Biochemist: How does a small helical binder grip a surface crowded with charges of both signs, where a side chain that attracts one neighbor may repel the next? That is the problem at this site on a MalT-like TPR region domain-containing protein from Cytophagales.

The target: MNTDVQNYLQQAKQFRQNNDYNASLNILNQAYNVCAKNDYASLGKIYAFFGQIERDQQALNKALLMYNKALGEFRKISDNVKVTHTVRHIADLHQALGQHHIAEENYQMVLTSYRKSEETAGLDLANALRGFALLQEGLGNNTAAKNAWTEARAIYLSADIQAGVEECDGHLVKL

The starting binder: MRRELTSFMKSMLRNPRARAILRSIASSSGILSSSSSSEEEEEEALESVLSSFSEKDLEKFQELFE

Structure prediction before any mutation:
């Protein structure tokens, strides 16, 4: 049975879920080494996985580098869904790094993209609105934050994601 | 009745965003007192909330981190 990138990605996911970040990174390097140079979809996924592991370890600048590489690969195949999702992760990282102007620009791009698409996955929009709301709170823009939390709450509620509703309510009562 | 914590659930207890959400749930549901908490009391409360999730609720909780 041959080994391919998808088997390696599944193994890396299991290691990541067990907090075995060294084993997960090692498996991801193996996926990268066997990945065809023109398999942009797989390369994008590999880079995004590197980004997730680095983010989980609080290596924010390394995570940002990896997500930017993932973004480049997903743009080569015009995968707008993965492009938008990756830009949201980049926005979250810029916010965590205190780079609020860049974070806001990226969140605005993400929200604009999701609102243009009638096939938007609602949870992706809610997660983007959550990140945007946190940013607006930090900037003191309480009206913008309240609007974003309210919209995210409605999406989490309709998806029956109670933890998301509780997080939104916890912020809304303070605004 | 509750399952033991999976490896994923254990990783969420180390995730700062997940911990903040679980803390909010614990407080709103009365599992965690607002007046005092030791670190041990807080950890038990977070574990209790997470352990109480059905498999469907746990999958939905995971969606917040995707």
């Amino acid at each position: 049975m041959n080994t391919d990138v998808q088997n390696y990605l599944q193994q890396a996911k299991q290691f990541r879920q067990n907090n075995d970040y060294n084993a997960s990174l090692n498996i991801l390097n193996q996926a990268y080494n066997v990945c065809a140079k023109n398999d942009y979809a797989s390369l994008g996924k590999i880079y995004a996985f590197f980004g997730q592991i680095e983010r989980d370890q609080q290596a924010l600048n390394k995570a940002l580098l990896m997500y930017n590489k993932a973004l480049g690969e997903f743009r080569k195949i015009s995968d707008n869904v993965k492009v938008t999702h990756t830009v949201r992760h980049i926005a979250d990282l810029h916010q965590a790094l205190g780079q609020h102007h860049i974070a806001e620009e990226n969140y605005q791009m993400v929200l604009t993209s999701y609102r243009k698409s009638e096939e938007t996955a609602g949870l992706d929009l809610a997660n983007a609105l959550r990140g945007f709301a946190l940013l607006q709170e930090g900037l003191g823009n309480n009206t913008a934050a309240k609007n974003a939390w309210t919209e995210a709450r409605a999406i989490y509620l309709s998806a029956d994601i109670q933890a998301g509703v509780e997080e939104c309510d916890g912020h809304l009562v303070k605004l | 009745m509750r399952r033991e914590l999976t490896s994923f659930m254990k990783s969420m207890l180390r995730n700062p965003r997940a911990r903040a959400i679980l803390r909010s749930i614990a407080s709103s549901s009365g599992i965690l007192s607002s007046s005092s908490s030791s670190e041990e009391e807080e950890e038990e409360a977070l574990e209790s909330v997470l352990s109480s999730f059905s498999e469907k609720d746990l999958e939905k909780f995971q969606e917040l981190f995707e």

Structural biologist: Every structure and binding effect discussed here is inferred by computation, not observed. The 66-residue starting binder has no reliable placement on the target.

Biochemist: What does R14I+L64R+E66I do to the binder?

Structural biologist: These residues, in helix 1, helix 4 and the tail, have no dependable contacts. The variant underperforms the start in silico and remains unplaced, so contacts cannot say why.

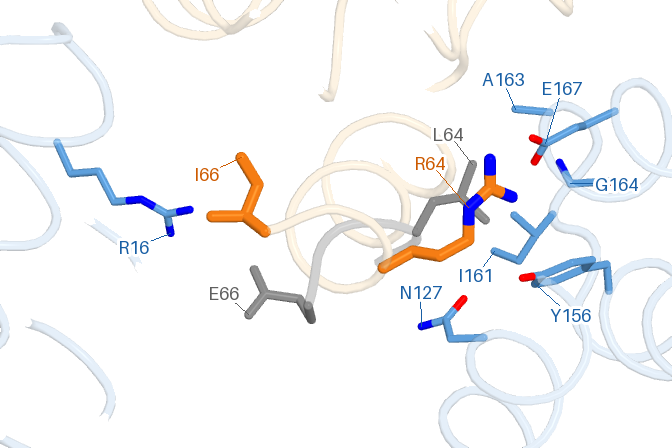
L64R+E66I near target R16, Y156 and I161, with old side chains gray, new ones orange and target residues blue. Dashes in these pictures mark polar contacts in a single prediction; the text counts only contacts that most of the models share.

Biochemist: And S7G+I21E+L64Y+E66N?

Structural biologist: Again the old partners are unknown, including those of I21 in helix 2. In silico this step underperforms, and no trustworthy pose emerges.

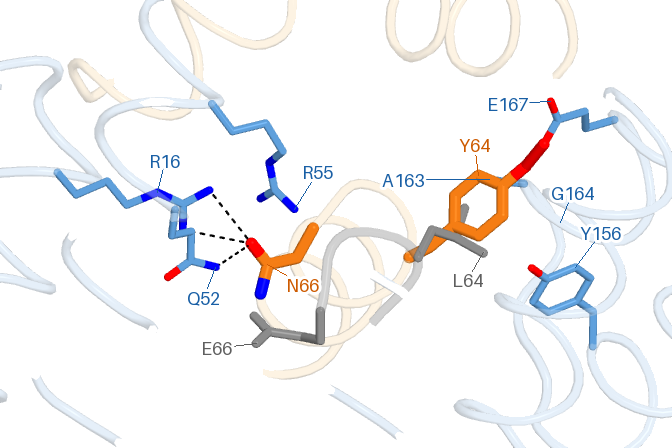
L64Y+E66N with target R16, R55 and Y156.

Biochemist: What about I21V+Q62S+E66F?

Structural biologist: None has an established partner, Q62 in helix 4 included. The combination underperforms in silico, with its placement still uncertain.

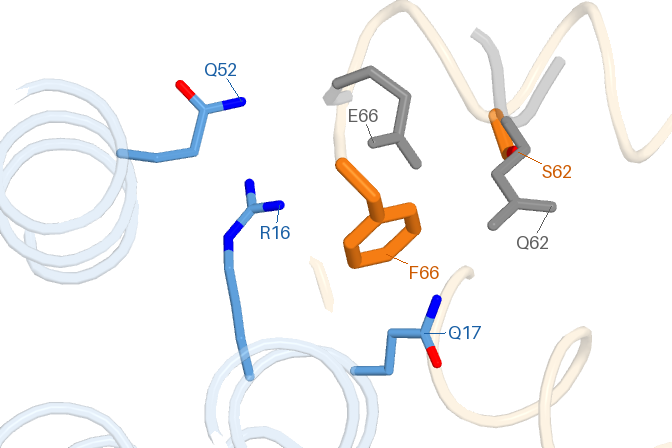
E66F+Q62S near target R16, Q17 and Q52, with the old binder overlaid on the new pose.

Biochemist: How does I25L+I31S fare?

Structural biologist: Neither isoleucine, in helix 2 or the following loop, has assignable contacts. The result is roughly a tie in silico. Docking stays unresolved, and the start remains the running best.

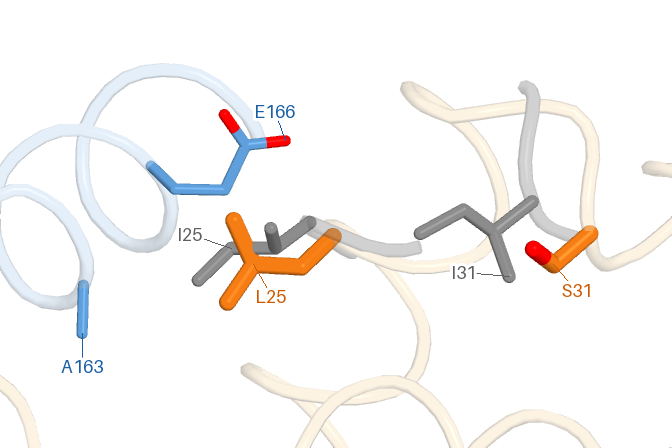
I25L+I31S beside target A163 and E166.

Biochemist: And M12R+S24G+E63K?

Structural biologist: These sit in helices 1, 2 and 4, without known partners. The variant outperforms the start in silico and becomes the running best. A credible pose appears: K63 rests against target L123, with a backbone hydrogen bond to target N127. G24 grazes target E166, while R12 lies near the like-charged target R16. Lysine's long aliphatic stem may suit the leucine, but no substitution is isolated.

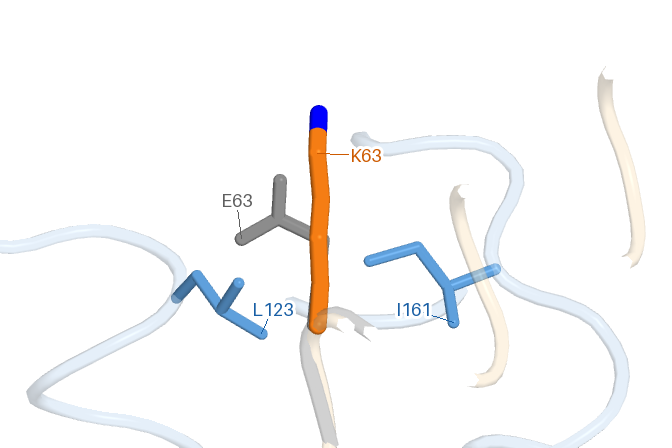
E63K with target L123 and I161.

Biochemist: What happens with S7H+R17E+S28N+E66M?

Structural biologist: S7 meets target N18 and N19. R17, in helix 2, lies against target R130, hydrogen-bonds to its Y156 and pairs with its E167. S28 brushes target E166, and E66 has a backbone hydrogen bond to target R88. This step underperforms badly in silico. The pose becomes unreliable, perhaps because several polar contacts are disturbed together.

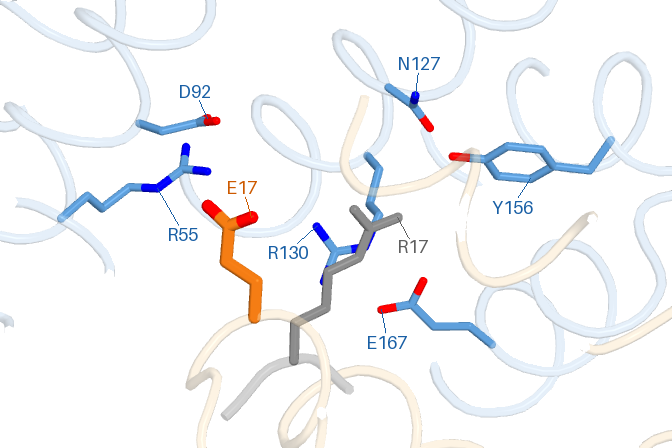
R17E among target R55, D92, R130 and E167.

Biochemist: And F65M alone?

Structural biologist: F65, in helix 4, only skims target R55. Methionine underperforms in silico, and the placement turns doubtful, which so faint a contact hardly explains.

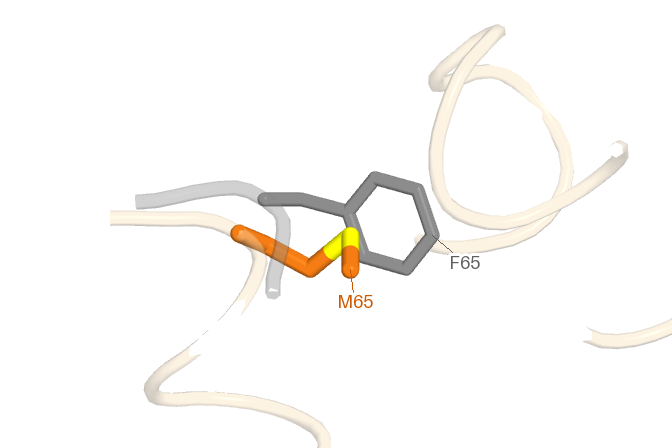
F65M, with no target residue close enough to draw.

Biochemist: What about S11A+F65M?

Structural biologist: S11, in helix 1, lightly meets target N19 and Y21, and F65 still skims target R55. The pair underperforms in silico. A11 grazes target Q17 and N19, M65 stays near target R55, and R12 leaves target R16. No clear cause emerges.

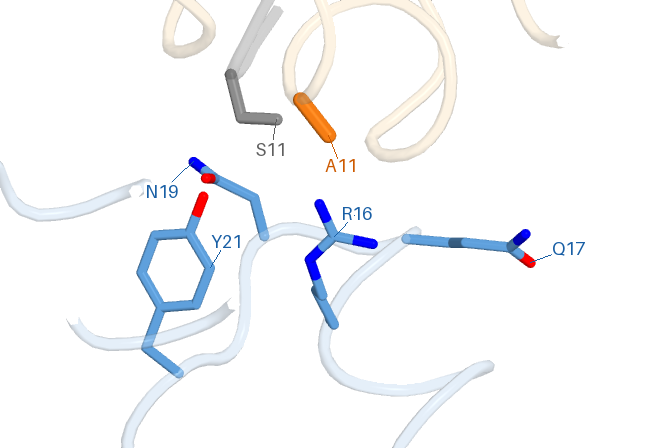
S11A beside target Q17, N19 and Y21.

Biochemist: And F8R+S29R+Q62E?

Structural biologist: F8 leans on target Q17, and their backbones hydrogen-bond. S29 and Q62 have no lasting partners. In silico the trio outperforms the running best and replaces it. R29, in helix 2, forms a salt bridge with target E166, while R8 and E62 hold nothing steadily. The pose shifts: P16 reaches target Q58, and R17 pairs with target D92 but approaches target R88. I21 and K60 lose contact with target A163 and D160, respectively. The new salt bridges plausibly help.

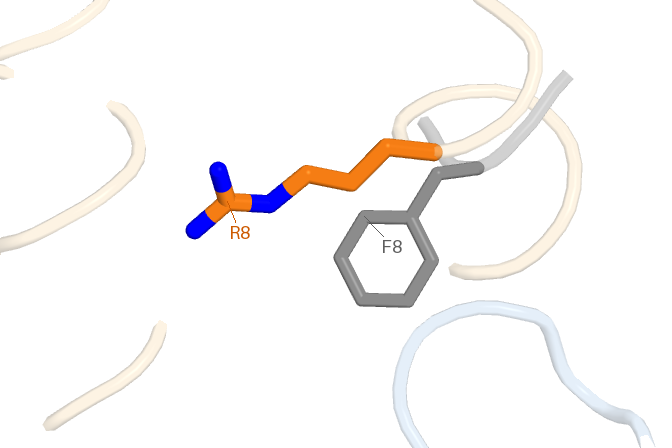
F8R, with the old binder overlaid on the new pose and no target residue close enough to draw.

Biochemist: What comes of S11D+R17K+I25E?

Structural biologist: S11 contacts target N19, R17 bridges to target D92, and I25 nestles against target A163, E166 and E167. The variant underperforms by a wide margin in silico, with no dependable pose. Placing glutamate 25 beside two target glutamates is one likely cause.

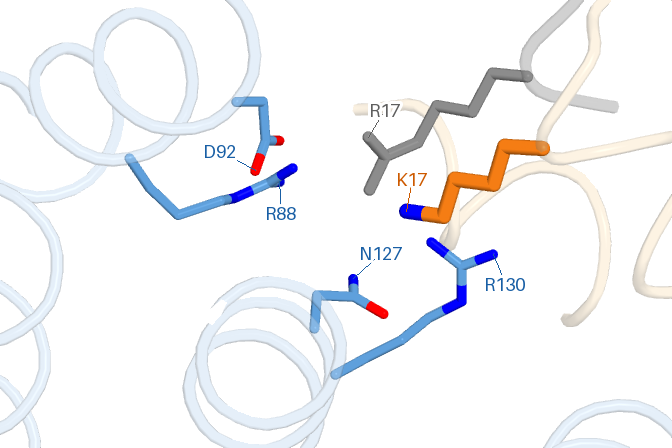
R17K with target R88, D92 and R130.

Biochemist: And N15K+P16H+F53M?

Structural biologist: Loop residue N15 hydrogen-bonds to target D56, P16 opens helix 2 against target Q58, and loop residue F53 brushes target A163. In silico this step underperforms severely. The docking becomes uncertain, possibly because asparagine and proline shape the turn as well as touching the target.

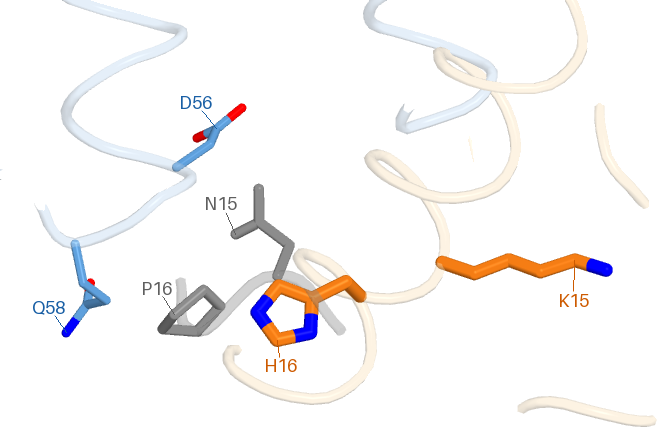
P16H+N15K near target D56 and Q58, with the variant overlaid on the earlier pose.

Biochemist: What does R17E do by itself?

Structural biologist: R17 pairs with target D92 but sits near target R88 and R130, both positive. The reversal outperforms in silico and is carried forward. E17 forms a salt bridge with target R55, though target D92 now presents a like charge. An acid probably suits this mostly basic patch. The earlier setback involving R17E came in a different pose, with three other substitutions.

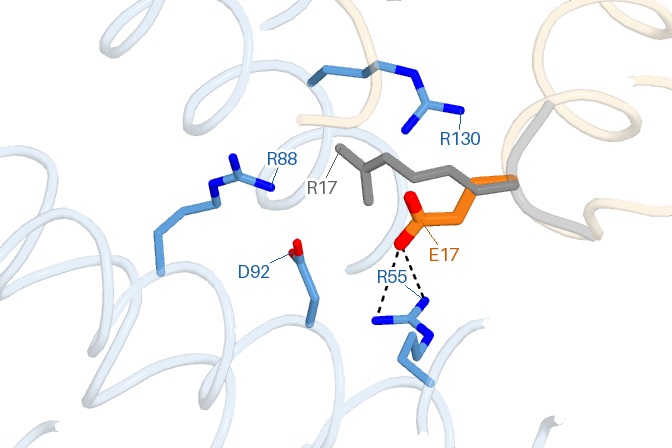
R17E among target R55, R88, D92 and R130.

Biochemist: And R14K+I25L+R29S+L64F?

Structural biologist: R14 grazes target N19, I25 covers target A163, E166 and E167, and R29 pairs with that E166. L64 sits against target Y156, I161, A163 and G164. The set underperforms heavily in silico. K14 and L25 keep their predecessors' partners, but S29 loses the salt bridge, and F64 moves to target R88 and N127 as the pose shifts. S28 and K60 also lose hydrogen bonds. The missing bridge and displaced helix 4 packing may both matter.

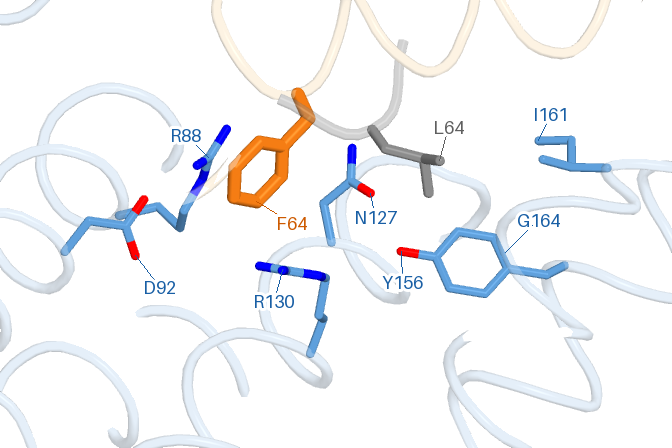
L64F with target R88, N127, Y156 and I161.

Biochemist: How about G24H+S28Y+R29H?

Structural biologist: G24 skims target E166, E167 and G170. S28 hydrogen-bonds to the target's E166 backbone and touches its D169, while R29 makes its salt bridge. In silico, the variant underperforms. H24 reaches target H171, and Y28 lies over target E166, D169 and G170. H29 hydrogen-bonds to target E166, but I25 loses target E167. The added rings apparently cannot repay the lost charge pair and hydrogen bond from S28.

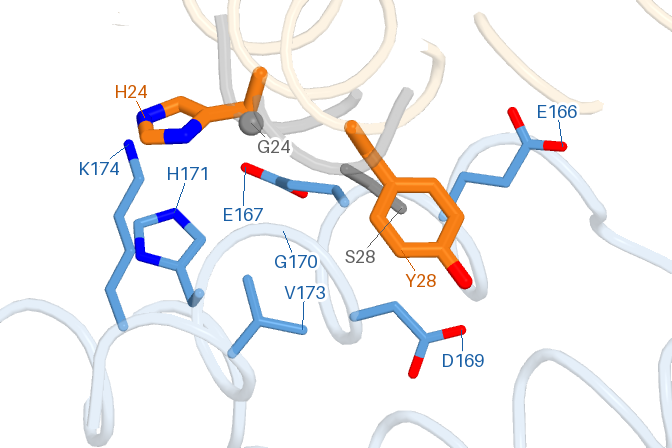
S28Y+G24H along target E166, D169, G170 and H171.

Biochemist: And S7K+S11A+R14D+S37A?

Structural biologist: S7 and loop residue S37 lack steady partners. S11 and R14 brush target N19, with S11 also near target Q17. This step outperforms in silico, giving a new running best. K7 settles against target N18, A11 against target N18 and N19, and both the A11 backbone and R12 hydrogen-bond to that N19. D14 stays marginal and A37 free. Helix 1 seems better seated, though S11A appeared in an earlier setback and cannot take sole credit.

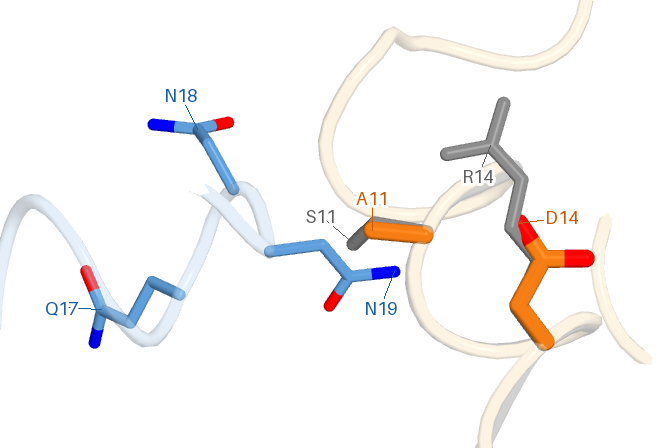
S11A+R14D beside target Q17, N18 and N19.

Biochemist: What about A20G+F65M?

Structural biologist: A20, in helix 2, lightly touches target R130 and E167, and F65 now grazes target R16. The pair outperforms in silico and is kept. G20 brushes target E167 and M65 target H89, while L64 loses target I161 and A163, and E17 nears target D92 again. These contacts do not explain the gain. Since F65M underperformed earlier, either glycine or the changed background may be responsible.

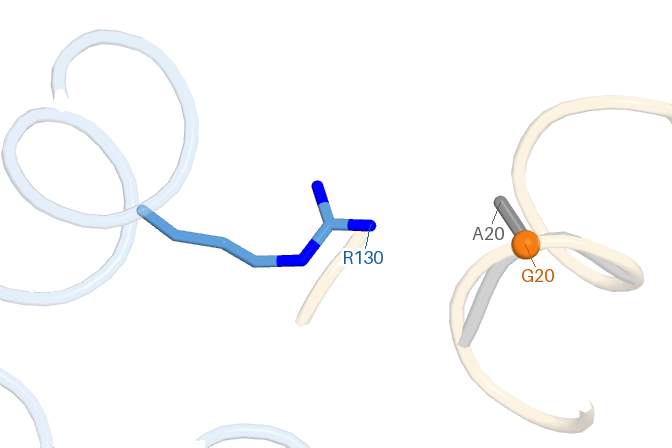
A20G beside target R130.

Biochemist: Which design comes out best overall?

Structural biologist: That last one, which far outperforms the start in silico and has a confidently predicted interface.

Its sequence: MRRELTKRMKARLDNPEARGILRGIASSRGILSSSSASEEEEEEALESVLSSFSEKDLEKFEKLME

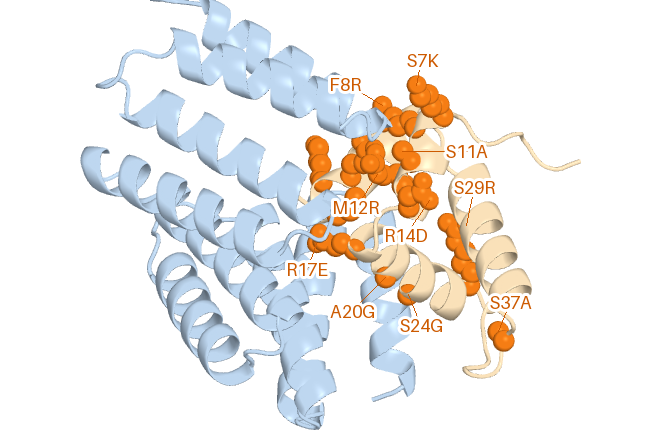
The final complex, with the target pale blue, the binder pale orange and side chains that differ from the start as orange spheres.

Biochemist: So what does this target want from a binder?

Structural biologist: The predictions favor locally matched charges. Binder E17 ends up paired with target R130, R29 with target E166, and K60 with target D160. An acid at 17 is the one improvement isolated by a single substitution.

They also favor hydrophobic support: binder I21 against target R130 and E167, I25 and F61 against target A163, L64 against target Y156 and G164, and the stem of K63 against target L123. Binder K7, a small A11 and a hydrogen-bonding R12 engage the target's Q17 to N19 stretch, while binder N15 and P16 meet target D56 and Q58.

On the binder, the predictions argue against an acid at 25, rings at 24, 28 or 64, losing arginine 29, and replacing N15 and P16. Those cautions all come from combined substitutions, so each remains tentative.